Client: The target is an HD domain-containing protein from Lentibacter. Its site spans several helices and neighbouring loops, and the binder is a nanobody.

Target sequence: MSDCPYEAALLTHWVGASDSAADSAHDLAHIRRVWANCQHIAKGENAPVDLDLLHAAAIFHDLVNLPKDAPNRAEASRLSAEAAAPLARACGFPEAKIPALKHAITAHSFSANMHPKTLEAKILQDADRLDALGAIGLARMLMVSGALARPLYDSTDPLAQNRDPDDTAFVLDHFQTKLFTLADTMQTVTARQIAEERTQYMRSFLTRLQSEIPES

Starting nanobody: EVQLVESGGGVVQPGGSLRLSCAASGFFSRLNIFYWYRQAAGIERELIASITRSGKTEYVDSVKGRFTISRDNSENTMYLQMNSLRAEDTGLYYCASEYDSDFDDYDDDLIYWGQGTLVTVSS

The predicted pose of the binder on its target:
Amino acid sequence: MSDCPYEAALLTHWVGASDSAADSAHDLAHIRRVWANCQHIAKGENAPVDLDLLHAAAIFHDLVNLPKDAPNRAEASRLSAEAAAPLARACGFPEAKIPALKHAITAHSFSANMHPKTLEAKILQDADRLDALGAIGLARMLMVSGALARPLYDSTDPLAQNRDPDDTAFVLDHFQTKLFTLADTMQTVTARQIAEERTQYMRSFLTRLQSEIPES
Amino acid sequence: EVQLVESGGGVVQPGGSLRLSCAASGFFSRLNIFYWYRQAAGIERELIASITRSGKTEYVDSVKGRFTISRDNSENTMYLQMNSLRAEDTGLYYCASEYDSDFDDYDDDLIYWGQGTLVTVSS
């Protein structure tokens, strides 16, 4: 059971909103990994980090999700920040720090078009994006691809080396269209180093995968 | 790669009209939502209008009823019709779009920006 007041508040909030226990367990696992990433990045940075603020931000950063066809989709992280404030207050989070908490949550999404201005906001953005990389990122991508029933690779060019990649056509193309670009987006030196290590793991997976594909 | 190119900016008198275009090249079958942003001097970019792939729209209150966003999916082009222009509408207008990756169970979508087109409303 969680002994974190922010996690307890999140779980209570989800009971009022969530339709599925499996969805809540998956979402909680993601949020715990993001918080773990936040701690790892904070430990590697050379400046003071407000860990309590970062913890609350990590736990509450995805409270509002909007459908892909919602015209206000760019507002999702701002709406999450607005929803997070009363939950954080209920946990005793200091009122004076609420604006910084809201900034970190709002700025964590590229779609919000708000540059992270604090180290905590930079760490949260990086920590969230790291979850798309490495072994966990690979597993997440493959799980989603199974639900999409999309062909794994183009048999004539499995890694898109001689064509433009298209992840709407082939699963493995997603490495080039998104995943291999993420390390360069990191705001902190520590997160960039971790992202590069996770990217190397994914490249080694692709090298092994290609060796198991018969020549055409 | 995705490229967005705005056109149609210029100088216009108050009460006038302009039509901005945003032409998209690259993987445009995956561009989900188009946005228009406006940036006045010394101010952060402001989202002013959006349109989804299915045609759902949203506007900021200051342009509602005066501006109309539309898209032509067959031409991969988005438009902003601006009527009843006011001096406060002066600024750089940016087109932006999200790349809709089906793999984003917790991921942020990549967002692409145009270079901007200048609109000046002056007498």
């Amino acid at each position: 059971m969680s002994d974190c007041p922010y996690e307890a508040a999140l779980l209570t909030h989800w009971v009022g909103a969530s339709d599925s226990a499996a969805d809540s367990a998956h979402d909680l696992a993601h949020i715990r990994r993001v918080w773990a990433n936040c701690q790892h990045i904070a430990k590697g940075e050379n400046a003071p980090v407000d860990l309590d603020l970062l913890h609350a931000a990590a736990i509450f950063h995805d409270l509002v999700n909007l459908p892909k066809d919602a015209p206000n989709r760019a507002e999702a992280s701002r709406l999450s920040a607005e929803a997070a404030a009363p939950l954080a207050r209920a946990c005793g989070f200091p009122e004076a720090k609420i604006p910084a908490l809201k900034h970190a949550i709002t700025a964590h999404s590229f779609s919000a078009n708000m540059h992270p201005k604090t180290l905590e906001a930079k760490i949260l953005q990086d920590a969230d994006r790291l979850d798309a990389l490495g072994a966990i990122g690979l597993a997440r991508m493959l799980m989603v691809s199974g639900a999409l029933a999309r062909p794994l690779y183009d048999s004539t060019d499995p890694l898109a080396q001689n064509r433009d990649p298209d992840d709407t056509a082939f699963v493995l193309d997603h490495f080039q269209t998104k995943l291999f670009t993420l390390a360069d987006t990191m705001q902190t030196v520590t997160a960039r180093q971790i992202a590069e290590e996770r990217t190397q793991y994914m490249r080694s997976f692709l090298t092994r995968l290609q060796s198991e594909i018969p020549e055409s | 790669e995705v490229q967005l190119v705005e056109s149609g900016g210029g100088v216009v008198q108050p009460g006038g009209s302009l039509r901005l275009s945003c032409a998209a090249s690259g993987f445009f079958s995956r561009l989900n939502i188009f946005y228009w942003y406006r940036q006045a001097a010394g101010i952060e970019r402001e989202l002013i209008a959006s349109i989804t792939r299915s045609g759902k729209t949203e506007y900021v209150d200051s342009v509602k009823g005066r501006f109309t966003i539309s898209r032509d999916n067959s031409e991969n082009t988005m438009y902003l019709q601006m009527n009843s222009l006011r001096a406060e509408d002066t600024g750089l207008y940016y087109c932006a779009s999200e790349y809709d990756s089906d793999f984003d169970d917790y991921d942020d979508d990549l967002i692409y920006w145009g270079q901007g087109t200048l609109v000046t409303v002056s007498s």

Consultant: All structures and binding outcomes here are computed, not measured, and may be mistaken. Numbering runs sequentially along each chain, without an antibody scheme.

Client: If the nanobody carried R30->H + Y35->E + F103->S, would it lose grip?

Consultant: Yes, its predicted grip loosens greatly. Originally, R30 grazes target T168, Y35 rests on target A74, and F103 in CDR3 nestles among target M141, V144 and L148. No reliable pose emerges afterwards. Lost aromatic packing may contribute, but no single substitution can be blamed.

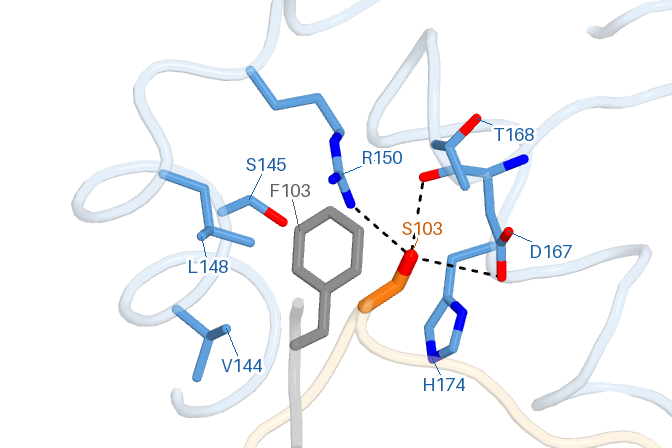
F103->S near target V144, L148 and H174, with the old side chain gray, the new orange and target residues blue. Here and below, any dashes link polar atoms that lie close in one sampled model; some don't hold up in repeat predictions, and the text doesn't count them.

Client: Can S50->L + D107->Y + I111->L be regarded as beneficial?

Consultant: No, it is predicted to be very detrimental, with no dependable pose. It removes the groups through which S50 hydrogen-bonds to the target's P71 backbone and D107 pairs with target K178, and reshapes a contact with target F110.

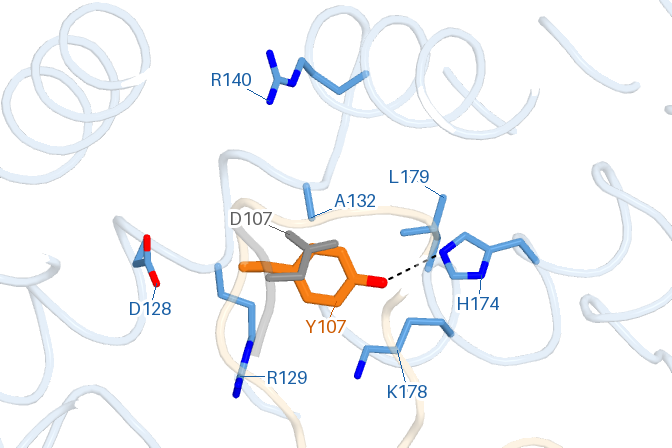
D107->Y near target D128, H174 and K178.

Client: Gain, loss or no change from S54->D + E58->Y + D107->H?

Consultant: Essentially no predicted change, so the start stays. D54 makes no steady contact, Y58 reaches target N72 as well as P71, and H107 trades the salt bridge to target K178 for a hydrogen bond to target R73. Gains and losses may cancel.

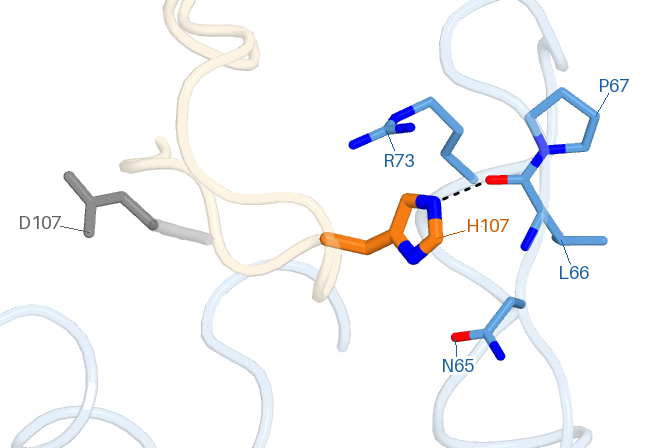
D107->H near target N65 and R73, with the old binder laid onto the new pose.

Client: Does E58->I + S101->E + F103->E compromise recognition?

Consultant: No, modelled recognition is about the same, and the start remains. I58 still meets target P71. Position 103 loses its hydrophobic packing, but E101 gains a salt bridge to target K178, which may compensate.

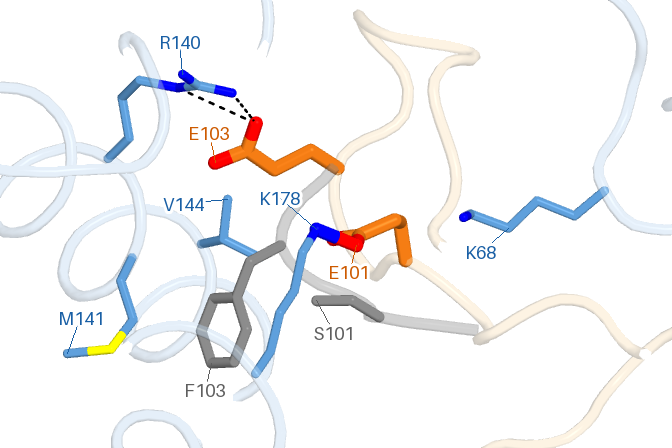
S101->E + F103->E near target K68, V144 and K178, with the old binder laid onto the new pose.

Client: Is F28->Y + Y99->H likely to harm binding?

Consultant: No, it is predicted to help, giving the best design so far. Position 28 in CDR1, previously without a steady partner, meets target D166. H99 keeps the hydrogen bond to target D167 and lies against target T177. Either could explain the gain.

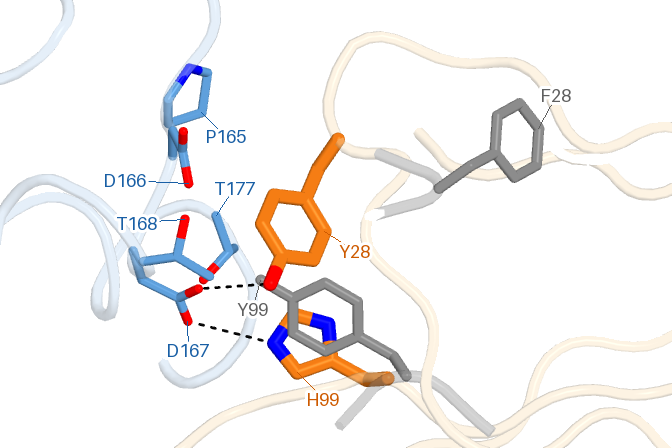
F28->Y + Y99->H near target D166, D167 and T177.

Client: Can you tell me whether adding S50->Y + E58->V + Y106->D improves or worsens binding?

Consultant: It worsens predicted binding sharply, leaving no trustworthy pose. S50 and E58 sit against target P71, and Y106 against target H30. Tyrosine may be too bulky at 50, though that substitution is not isolated.

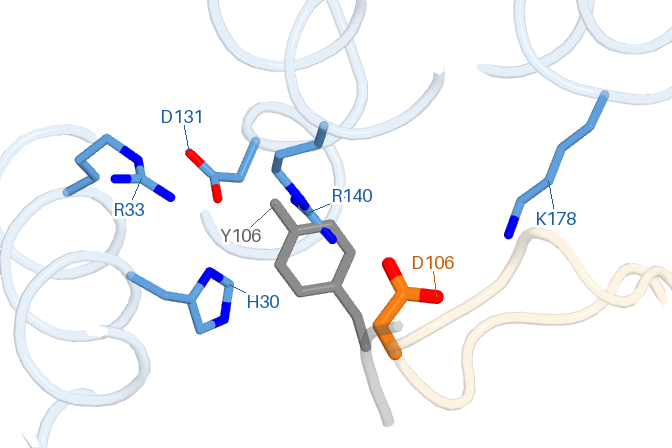
Y106->D near target H30, D131 and R140.

Client: Would an S101->F + Y106->A design lose grip?

Consultant: Yes, its modelled grip loosens. F101 keeps a backbone hydrogen bond to target K68 and adds packing around target H174 and T177, while A106 loses target H30. The binder's D109 also loses its salt bridge to target K178. The added packing apparently cannot cover the losses.

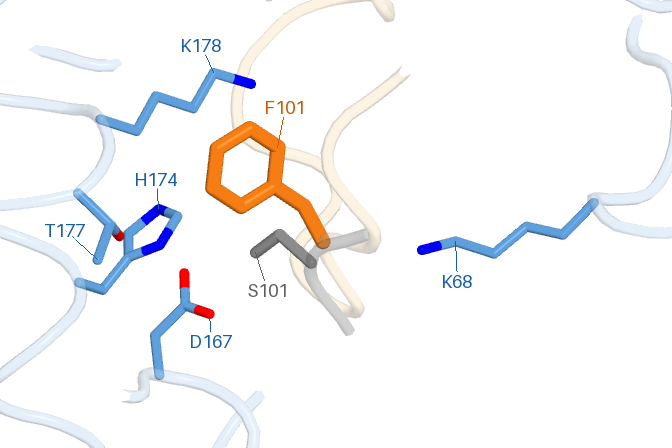
S101->F near target K68, H174 and T177.

Client: Is E58->Y + H99->Y beneficial for engaging the target?

Consultant: No, it is computed to be detrimental. Y58 adds target N72, and Y99 hydrogen-bonds to target T177 where histidine packs against it. These contacts do not readily explain the decline.

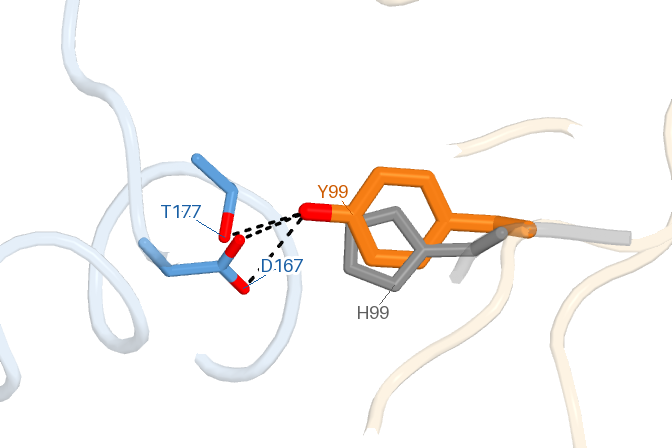
H99->Y near target D167 and T177.

Client: Gain, loss or no change from S54->F + E98->K + Y106->F?

Consultant: A large predicted loss, with no credible pose. Beforehand, S54 hydrogen-bonds to target D69, E98 pairs with target R73, and Y106 touches target H30. Lysine at 98 would plausibly repel that arginine.

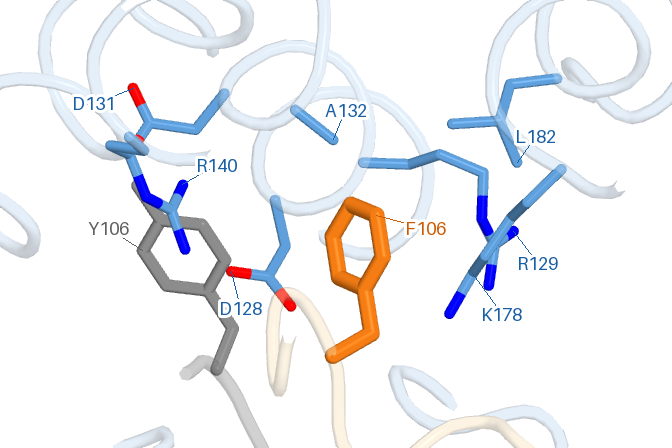
Y106->F near target D131, R140 and K178.

Client: Does D104->Q + D107->E + D109->P compromise recognition?

Consultant: No, predicted recognition improves, and this becomes the best design so far. D107 has been sitting near the target's acidic D62 and D128, whereas the longer E107 hydrogen-bonds to target H174 and pairs with target K178. Q104 and P109 surrender their salt bridges to that lysine. One well-placed acid may suit this area better than several crowded ones.

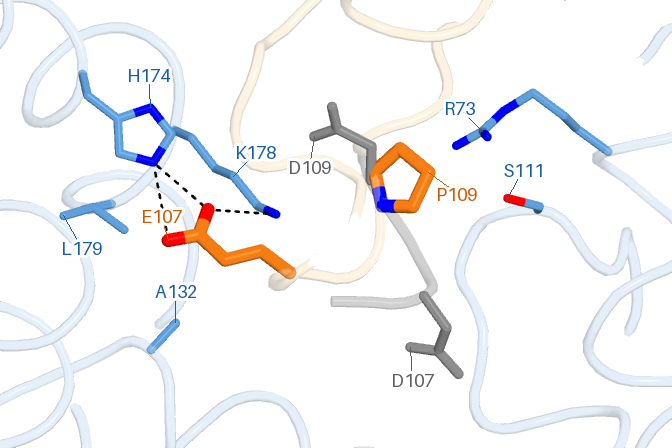
D107->E + D109->P near target R73, H174 and K178, with the old binder laid onto the new pose.

Client: Is F27->S + E98->L + P109->D likely to be harmful?

Consultant: Yes, harm is expected. S27 only brushes target D164. L98 still touches target R73 but loses the salt bridge, which D109 takes over. Hydrogen bonds to target D69 also disappear, so the replacement bridge seems insufficient.

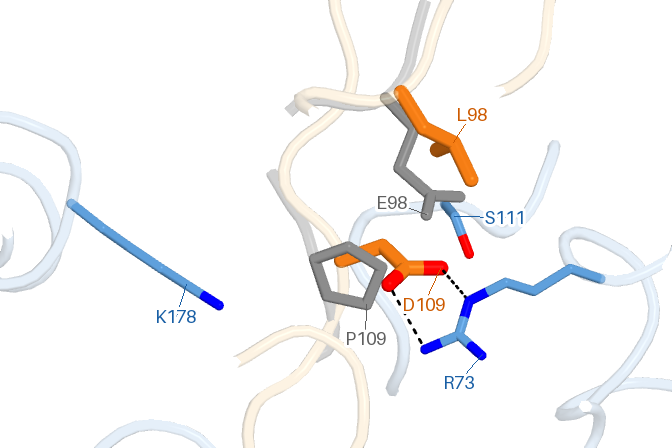
E98->L + P109->D near target R73, S111 and K178.

Client: Does Y28->F + E58->Y + I111->A improve or worsen binding?

Consultant: It improves predicted binding, making this the best design so far. The substituted positions explain little: F28 has no steady contact, Y58 keeps target P71, and A111 keeps target F110 and S111. Elsewhere, binder F27, S29 and Y37 gain target D164, D166 and E75 respectively, so the nanobody may settle differently.

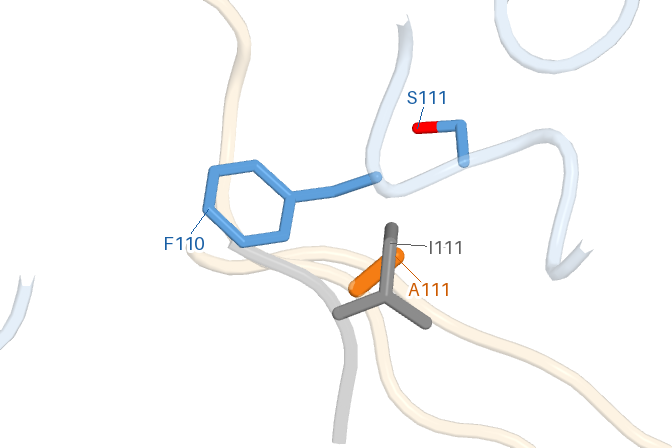
I111->A near target F110 and S111.

Client: With S29->N + D100->L + P109->I, would that design lose grip?

Consultant: Yes, its computed grip loosens greatly. N29 loses target D166, and L100 exchanges a salt bridge to target K68 for contact with target T168. I109 touches the target as lightly as proline does, so the other two are the more visible suspects.

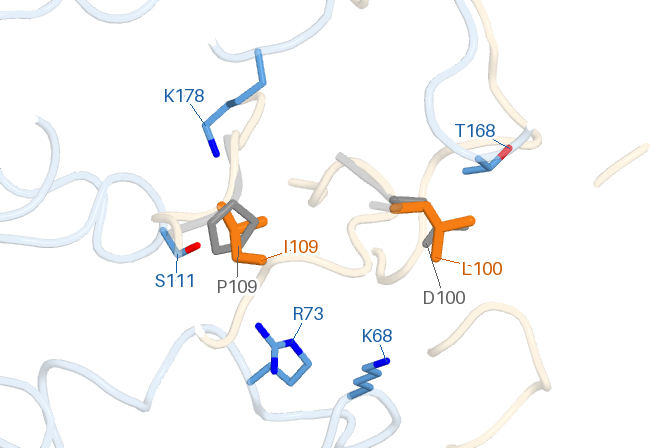
D100->L + P109->I near target K68, R73 and T168.

Client: Can E98->K + D100->E + D102->R be considered beneficial?

Consultant: No, it is modelled as highly detrimental, without a reliable pose. The original acids pair with target R73, K68 and R150. Reversing two charges probably turns attraction into repulsion.

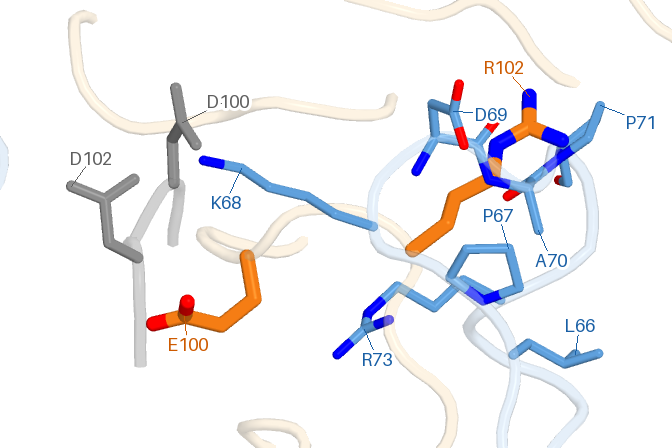
D100->E + D102->R near target K68, D69 and R73, with the variant laid onto the earlier pose.

Client: Gain, loss or no change from Y35->N + D108->E + L110->W?

Consultant: A large loss is predicted. N35 loses the hydrogen bond to the target's A74 backbone. E108 keeps target S109 but loses target F110 and approaches the like-charged target D128. W110 reaches target T181, L182 and T185, apparently without making up for this.

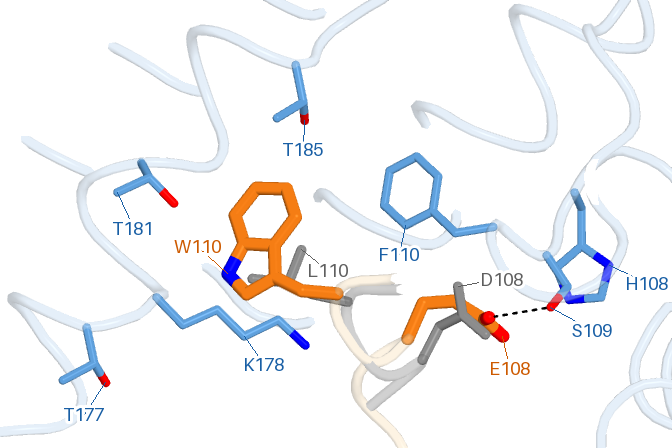
D108->E + L110->W near target S109, F110 and T181.

Client: Does S101->G + L110->F compromise recognition?

Consultant: Yes, predicted recognition suffers badly. Position 101 makes only glancing contact either way, and the new phenylalanine adds target L182 and T185. However, binder D100 loses its salt bridge to target K68, and S29 loses target D166. Glycine's flexibility or the larger ring may shift CDR3.

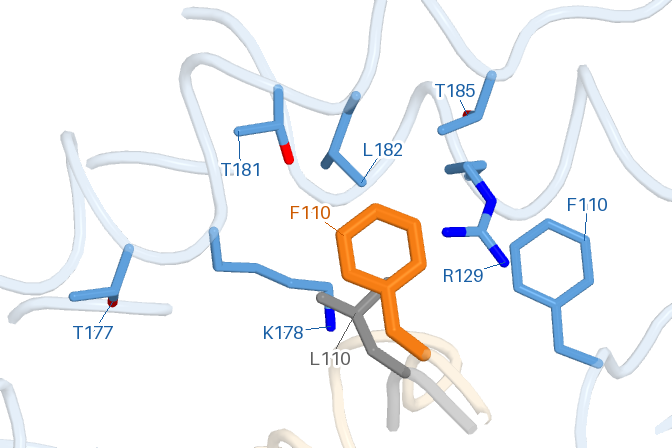
L110->F near target F110, K178 and L182.

Client: Which design is best overall?

Consultant: The one carrying E58->Y + Y99->H + D104->Q + D107->E + D109->P + I111->A, with position 28 back to phenylalanine. Its predicted binding is far better than the start's, with moderate confidence in the interface.

Final sequence: EVQLVESGGGVVQPGGSLRLSCAASGFFSRLNIFYWYRQAAGIERELIASITRSGKTYYVDSVKGRFTISRDNSENTMYLQMNSLRAEDTGLYYCASEHDSDFQDYEDPLAYWGQGTLVTVSS

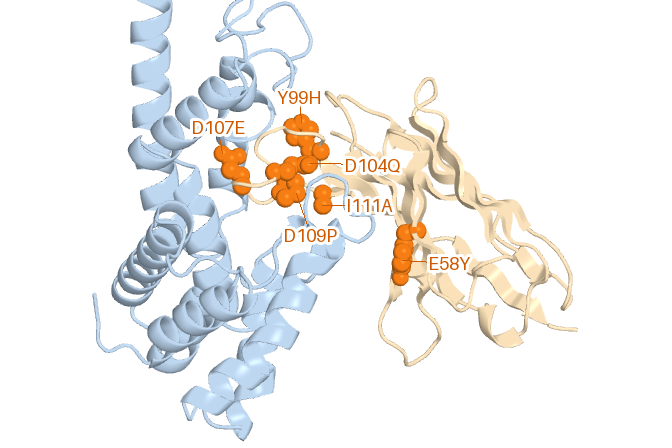
The final complex, with the target pale blue, the binder pale orange and side chains that differ from the start as orange spheres.

Client: What does this target want from a binder?

Consultant: The predictions favor CDR3 acids matched to the target's basic residues: E98 to R73, D100 to K68, D102 to K68 and R150, and E107 to K178. They also favor a short acid at 108 against target S109 and F110, with leucine at 110 and room for just alanine at 111. F103 covers target M141 and V144, although one design replaces it without predicted loss. Outside CDR3, the binder's Y35, Y37, small S50 and Y58 line the target's P71 to E75 stretch, while F27 and S29 meet its D164 to D166 loop.

The predictions disfavor positive charge at 98 or 102, losing the acid at 98 or 100, extra bulk at 50 or 110, and replacing Y35. Because the substitutions always come in groups, each preference remains an inference.